# Fitting a helical minibinder to a winged helix-turn-helix regulator

A tryptophan, with a lysine beside it, marks one end of a mostly helical site on the target, a winged helix-turn-helix transcriptional regulator from Actinomycetes. Its partner here is an 89-residue minibinder. All structures and binding effects described are computed, and none has been measured.

Target sequence: MKEDGTLMSGTNIDVRALENSGAVNAWMRGILARVADKWGVLIMAVLSHGPLRYADLHRHVNGVSQRMLTLSLRRLERDGLIIRTVVPSTPPRVEYTLSEVGRSLYEQLLGLLNWAMAQENTIRESRRRFDAAYGDGGATADGDGDGGGEEA

Starting binder: SKEKVKKMLDSFLEELEKALKKIEKISNDEVKEKLEKIIKKIRKDYDDTKKKSDSGSVSQNDLFIVLLKILAAEDLIEEAEEEEKKEKQ

Structure prediction before any mutation:
Amino acid sequence: MKEDGTLMSGTNIDVRALENSGAVNAWMRGILARVADKWGVLIMAVLSHGPLRYADLHRHVNGVSQRMLTLSLRRLERDGLIIRTVVPSTPPRVEYTLSEVGRSLYEQLLGLLNWAMAQENTIRESRRRFDAAYGDGGATADGDGDGGGEEA
Amino acid sequence: SKEKVKKMLDSFLEELEKALKKIEKISNDEVKEKLEKIIKKIRKDYDDTKKKSDSGSVSQNDLFIVLLKILAAEDLIEEAEEEEKKEKQ
């Protein structure tokens, strides 16, 4: 937390202008969105093994629709996390590779998962205490919580 | 560690079996068959990863990919379940 009066300490700064600047708001939110996008993360994961063509990606990224695969690839390419290359051949082929920056991000994601696994007991215990304090929420987990029946 | 990897693999298998049980409850046969096919493919990746673990050659990346595929499949199943609930309203 930046409490020492850095960039955000100037109360005369228009916070909306800072949030709308392309350098701060859009690119940072874009990176966070890539981390939160399961298809994008999975694309980077399978590309960590080497270059793949679109059909290979669709086959390896189980369950992704063509529309979502295309969208996720465009987002990753726009952020420079993957590279789209036209390989000179007959006919020409398009290959996707994980860029140097993309590989660096993927390594950070591996680190995040390692952190989560190291915290497994703490997180499971926290959930157990929460569920005990609020009754048994387990019915929701098993029956999908019929969240649609609430109209009350 | 080898113990930690074994526990992860056991957890992956448990999640795949839970996924199959949820899929059984889906009434649309086309959706059910599509989801079952997805789980079958992930199970093959799990089996390959378990072989690597048994031979001492499994990498963290191998485990991560299986985990990510399981999580994505669980999301797809949840979406299908939510769509069935909307149709019953």

Binder helix 3 lies along the site. Its Ala72 and Leu76 meet the target's Trp39, while Asp75 forms a salt bridge with target Lys38. Binder Phe64, Ile65 and Leu68 cover a nonpolar stretch, and Gln60 and Asn61 make hydrogen bonds beyond it. Helix 2 touches the target loop at Asn62 and Gly63, and helix 1 reaches target Met117. Each step makes one or more swaps in the running best binder and is judged against it.

## The loop and the tryptophan

Step 1 puts threonine in place of Ile38 on helix 2, and the swap is predicted to be tolerated, with little change in affinity. Isoleucine rests against target Asn62 and Gly63, whereas the smaller threonine reaches only Asn62. The glycine contact seems to matter little here. The starting design remains the running best.

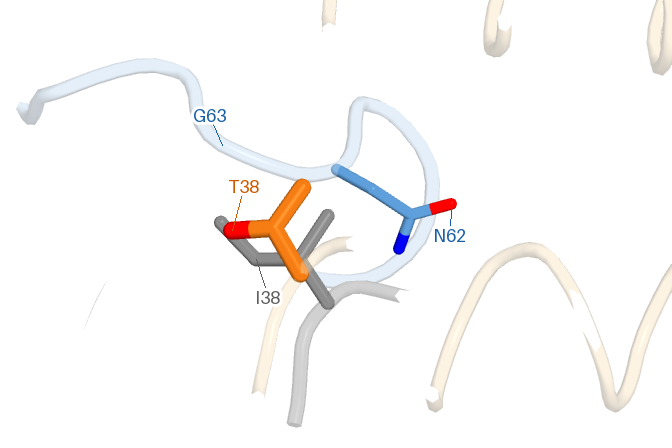
Threonine (orange) in place of binder Ile38 (gray), with target Asn62 and Gly63 (blue). Here and below, any dashes link polar atoms that lie close in one sampled model; some don't hold up in repeat predictions, and the text doesn't count them.

Step 2 introduces glutamine in place of Lys41 and isoleucine in place of Ala72. Predicted affinity increases. On helix 2, the lysine only grazes target Asn62, but glutamine hydrogen-bonds to it. On helix 3, isoleucine keeps alanine's contacts with target Lys38 and Trp39 and extends to Leu42, plausibly filling nonpolar space. Binder Ile65 loses touch with target His49. Either swap could supply the gain, and both are carried forward.

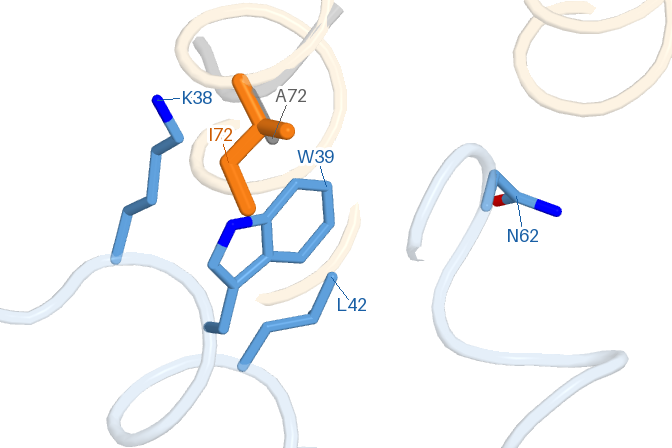
Isoleucine in place of binder Ala72, with target Lys38, Trp39 and Leu42.

## The polar patch and the nonpolar center

Step 3, histidine in place of Asn61, is disfavored by the calculation. Near the start of helix 3, asparagine hydrogen-bonds to target Ser48 and Tyr106 and lies against His49. Histidine retains only the interactions with Tyr106, suggesting that its bulkier ring fits this polar patch less well. Asparagine stays.

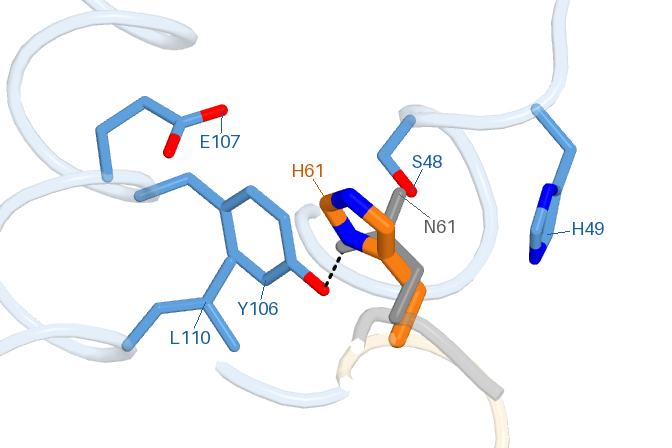
Histidine in place of binder Asn61, with target Ser48, His49 and Tyr106.

Step 4 combines arginine in place of Lys7 with histidine in place of Asn61, and the design is predicted to bind more weakly. Unlike the lysine, arginine on helix 1 forms a salt bridge with target Glu120, but it also approaches the like-charged target Arg124. Histidine this time hydrogen-bonds to target Ser48, His49 and Tyr106, while binder Glu79 loses its salt bridge to target Lys38. These mixed changes offer no single explanation, and neither swap is kept.

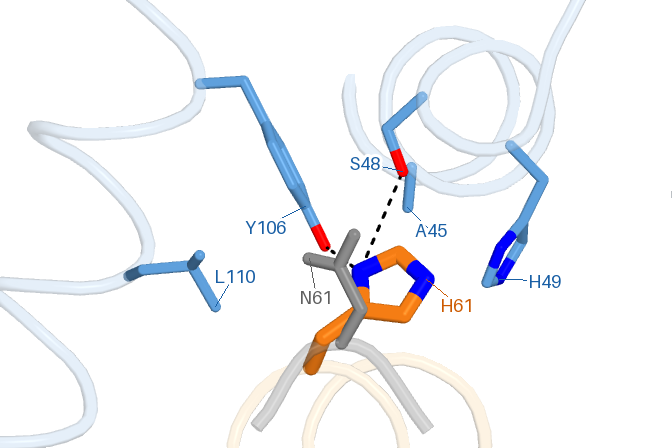
Histidine in place of binder Asn61, with target Ala45, Ser48, His49 and Tyr106.

Step 5 puts isoleucine in place of Asn61, glutamine in place of Ile65 and methionine in place of Lys69. Predicted affinity decreases sharply. No reliable bound arrangement emerges, so only the old contacts offer clues. Isoleucine cannot reproduce asparagine's side-chain hydrogen bonds, methionine cannot replace lysine's bonds to target Asn62 and the backbone of target His60, and glutamine is a polar substitute beside target Ala45. All three are discarded.

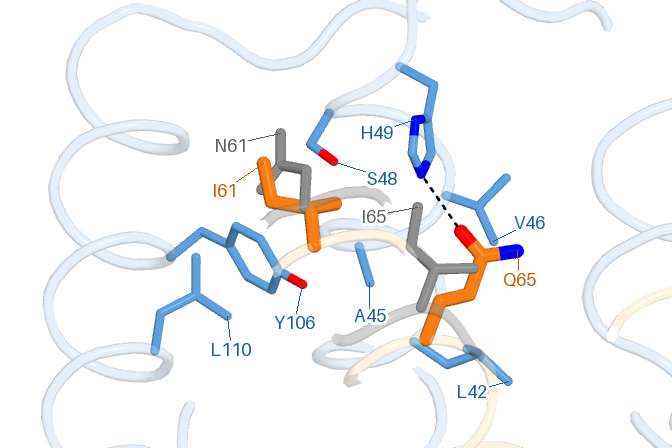
Isoleucine in place of binder Asn61 and glutamine in place of Ile65, with target Ala45, His49 and Tyr106.

Step 6, lysine in place of Leu68, is predicted to be severely damaging. Leucine, in the middle of the interface, sits against target Val41 and Leu42. Lysine still reaches both, but brings a positive charge onto nonpolar surface and up against target Lys38. The likely costs are charge repulsion and stripping water from the amino group. Leucine stays.

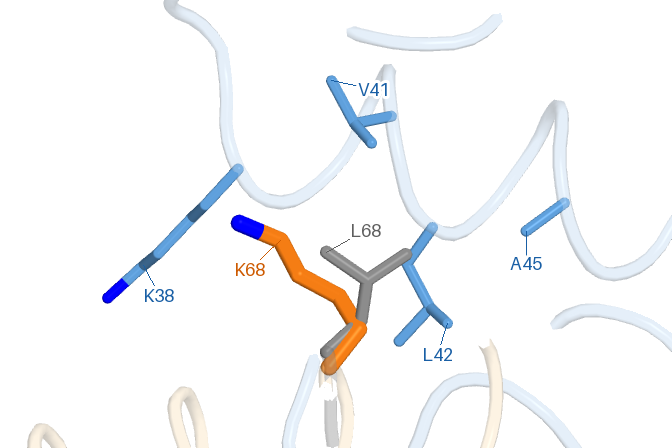
Lysine in place of binder Leu68, with target Lys38, Val41 and Leu42.

Step 7 brings threonine in place of Ile38, methionine in place of Phe64 and tryptophan in place of Ile65. The calculation strongly disfavors the set, and the binder cannot be placed with confidence. In the running best, Phe64 spreads across target Tyr106, Leu109, Leu110 and Leu113, and Ile65 meets target Ala45. Methionine may cover that surface poorly, or tryptophan may be too large. None is retained.

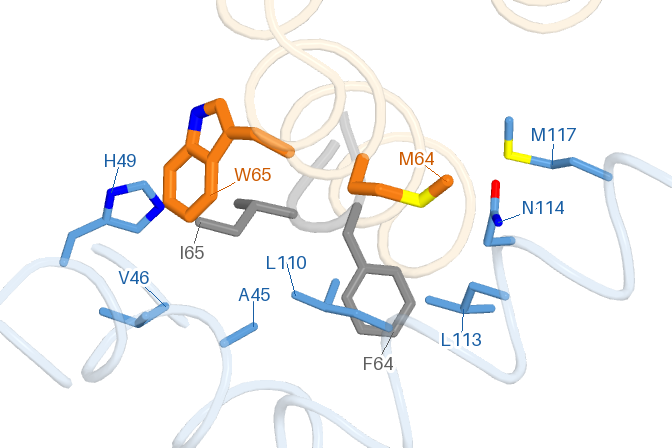
Methionine in place of binder Phe64 and tryptophan in place of Ile65, with target Ala45, Leu110 and Leu113.

With serine in place of Asn61, the design in step 8 is predicted to bind more tightly. Serine keeps the hydrogen bond and packing with target Tyr106, although it gives up Ser48 and His49. Binder Ile65 meanwhile regains contact with target His49. A smaller polar side chain may let the helix settle more comfortably. Serine joins the running best.

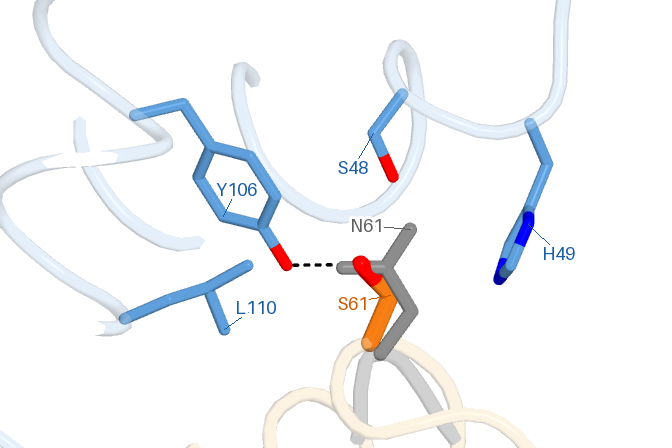
Serine in place of binder Asn61, with target Ser48, His49 and Tyr106.

Step 9 puts leucine in place of Lys2, histidine in place of Ser61 and valine in place of Ile65. Predicted affinity decreases. Binder position 2 makes no lasting contact in either form. Histidine keeps the bond to target Tyr106 and leans on His49, while the shorter valine holds target Ala45 and Val46 but loses His49. The trade may be a poor one, and the running best stands.

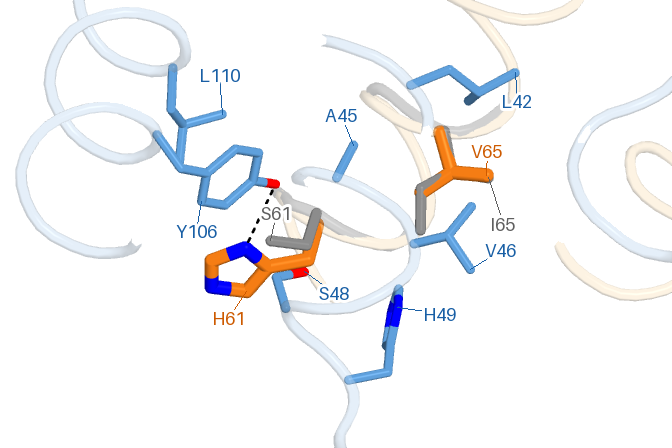
Histidine in place of binder Ser61 and valine in place of Ile65, with target Ala45, Val46, His49 and Tyr106.

## Along the face of helix 3

In step 10, threonine in place of Ile72 is predicted to be damaging. Threonine still touches target Lys38 and Trp39 but, like the original alanine, falls short of Leu42. This lone swap supports the idea that a larger nonpolar side chain suits the position. Isoleucine remains.

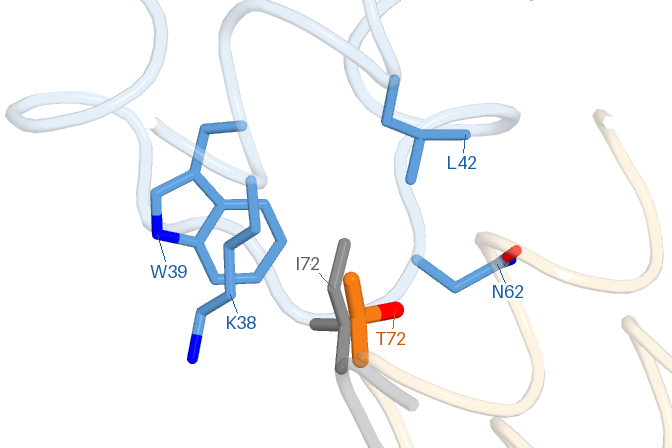
Threonine in place of binder Ile72, with target Lys38, Trp39 and Leu42.

Step 11 pairs leucine in place of Lys4 with arginine in place of Phe64, and the design is predicted to bind far more weakly. Neither residue at binder position 4 engages the target steadily. Phenylalanine spans target Val41, Tyr106, Leu110 and Leu113, whereas arginine meets only Leu110. The binder shifts, losing hydrogen bonds to target Tyr106 and Asn114. A charge on this hydrophobic patch is the likelier cause, and both swaps are dropped.

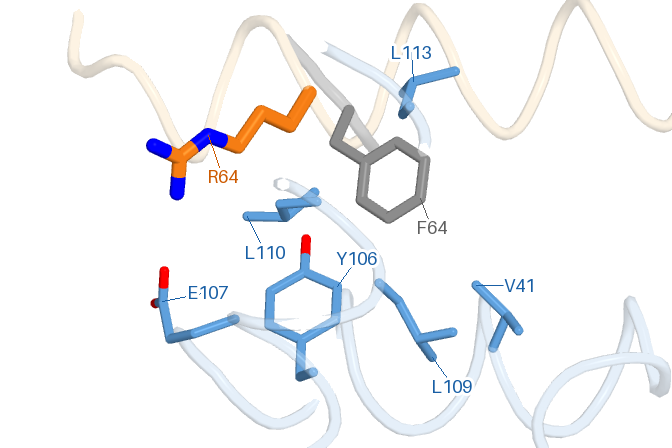
Arginine in place of binder Phe64, with target Val41, Tyr106, Leu110 and Leu113.

Step 12 uses lysine in place of Leu13, threonine in place of Ile38 and valine in place of Ile65. Predicted affinity decreases steeply. Threonine only brushes the target loop, and valine keeps target Ala45 but loses Val46 and His49. Binder position 13 has no steady target contact, although a lysine there might disturb the binder's own fold. The effects cannot be separated, and none of the swaps is kept.

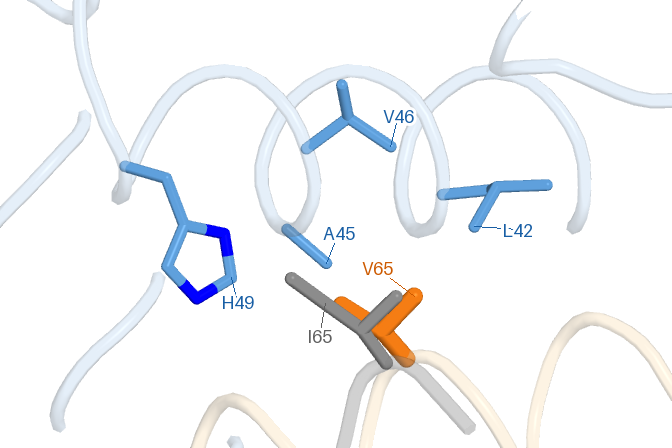
Valine in place of binder Ile65, with target Ala45, Val46 and His49.

Step 13, with tyrosine in place of Leu76 and serine in place of Glu79, is strongly disfavored by the calculation. Tyrosine preserves the contact with target Trp39 and adds a hydrogen bond to the backbone of Gly63. However, serine removes a negative charge near target Lys38, binder Lys69 loses its bond to target Asn62, and binder Ile65 parts from target His49. These losses may outweigh the new bond. The pair is set aside.

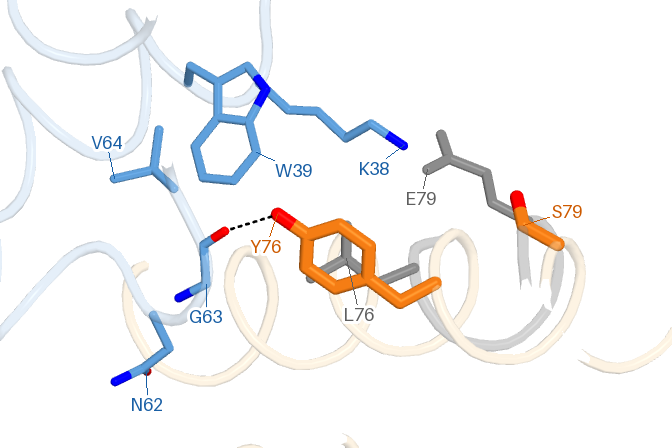
Tyrosine in place of binder Leu76 and serine in place of Glu79, with target Lys38, Trp39 and Gly63.

## The start of helix 3 and the flanking helices

Step 14 puts tyrosine in place of Val5, valine in place of Asp45 and leucine in place of Gln60. The combination is predicted to be advantageous. Leucine exchanges glutamine's hydrogen bond to target Asn114 for packing against Leu110, Leu113 and Asn114. On helix 1, tyrosine newly reaches target Met117, as does Lys4, which also pairs with target Glu120. Valine gives up a glancing contact with target Asn62. Broader nonpolar coverage may explain the gain, though no swap is isolated. All three enter the running best.

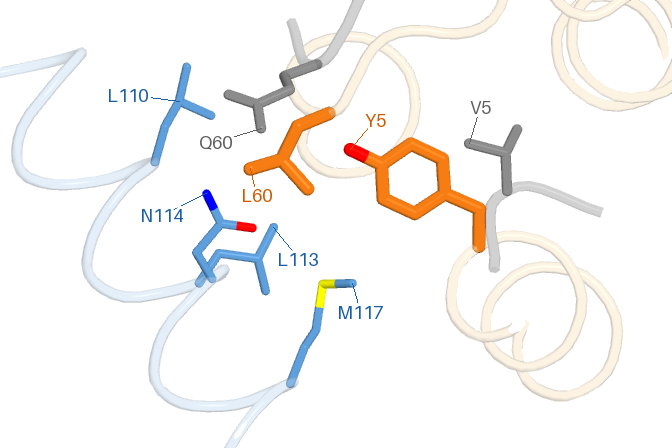
Leucine in place of binder Gln60 and tyrosine in place of Val5, with target Leu110, Leu113, Asn114 and Met117.

Step 15 introduces glutamine in place of Lys4, phenylalanine in place of Lys34 and histidine in place of Ser61. Predicted affinity decreases. Glutamine holds on to target Met117 but cannot form the salt bridge with Glu120. Phenylalanine adds a contact with target Gly63, while histidine gains packing on target Ala45 and His49 but loses Ser48 and Leu110. The result fits the earlier histidine variants, and the swaps are not adopted.

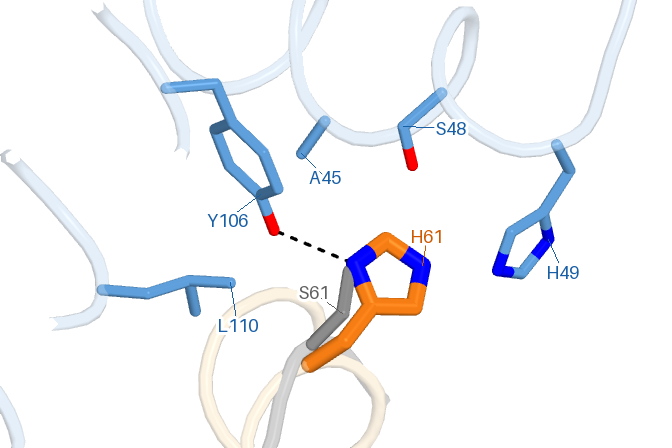
Histidine in place of binder Ser61, with target Ala45, Ser48, His49 and Tyr106.

Step 16 has phenylalanine in place of Lys34, threonine in place of Ile38 and arginine in place of Lys85. It is predicted to bind much more weakly. Phenylalanine settles on target Gly63, threonine loosens isoleucine's contact there, and binder position 85 stays off the interface. Such modest changes do not explain so large a loss. The running best is unchanged.

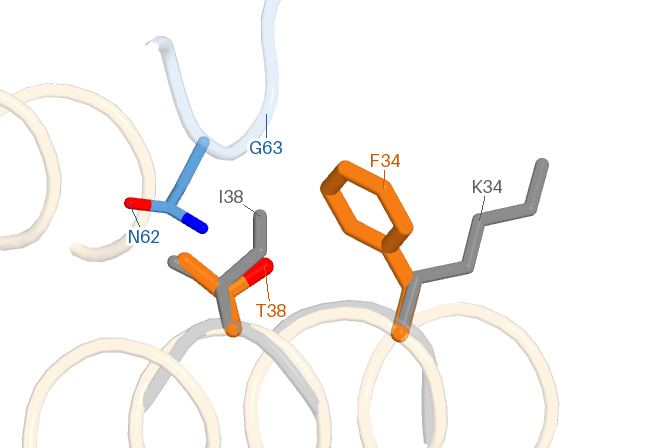
Threonine in place of binder Ile38 and phenylalanine in place of Lys34, with target Asn62 and Gly63.

Step 17 puts glycine in place of Lys51 and histidine in place of Ser61, and the calculation disfavors the pair. Serine's hydrogen bonds to target Ser48, His49 and Tyr106 disappear, leaving histidine merely resting on Tyr106. Binder position 51 has no steady target contact, but flexible glycine may destabilize helix 2. Neither swap is kept.

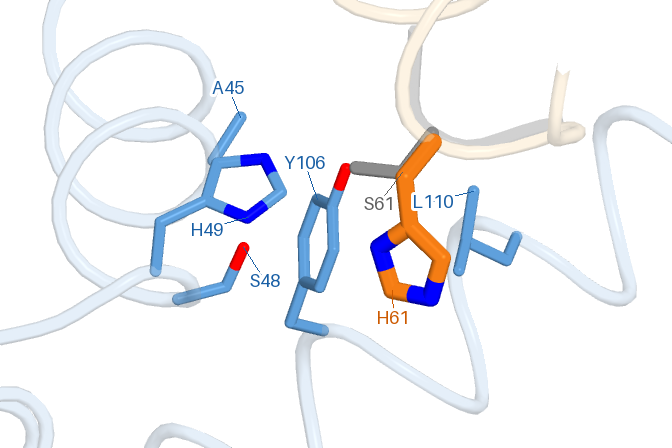
Histidine in place of binder Ser61, with target Ser48, His49, Tyr106 and Leu110.

## The whole interface

The overall best is the design from step 14, carrying Tyr5, Gln41, Val45, Leu60, Ser61 and Ile72. It is predicted to bind far more tightly than the start, and its interface is modelled with confidence.

Final binder: SKEKYKKMLDSFLEELEKALKKIEKISNDEVKEKLEKIIKQIRKVYDDTKKKSDSGSVSLSDLFIVLLKILIAEDLIEEAEEEEKKEKQ

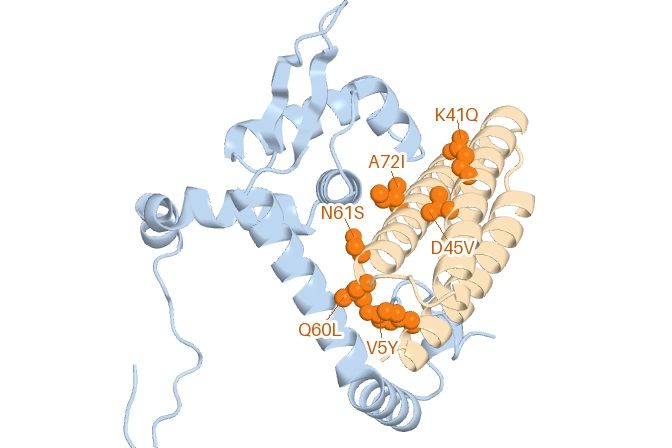
The final complex, with the target pale blue, the binder pale orange and side chains that differ from the start as orange spheres.

The predictions favor a nonpolar stripe along binder helix 3. Leu60 and the aromatic Phe64 cover the target surface around Leu110 and Leu113. Binder Ile65 meets target Ala45, Val46 and His49, binder Leu68 covers target Val41 and Leu42, and binder Ile72 bridges target Trp39 and Leu42.

Polar groups border the stripe. At binder position 61, a small hydrogen-bonding serine is favored beside target Ser48, His49 and Tyr106. Binder Gln41 and Lys69 bond to target Asn62, and binder Asp75 and Lys4 complement the charges of target Lys38 and Glu120. Binder Tyr5 and Met8 add packing on target Met117. Apart from the serine, these border residues are not tested individually.

The predictions argue against positive charge at binder position 68 and probably 64, histidine at 61 and threonine at 72. Designs that replace Ile65 are also disfavored, though always alongside other swaps, and threonine at binder position 38 is tolerated alone but appears in several strongly disfavored combinations. Overall, the calculation favors close nonpolar packing at the center of this site, with polar and charged side chains of suitable size around its rim.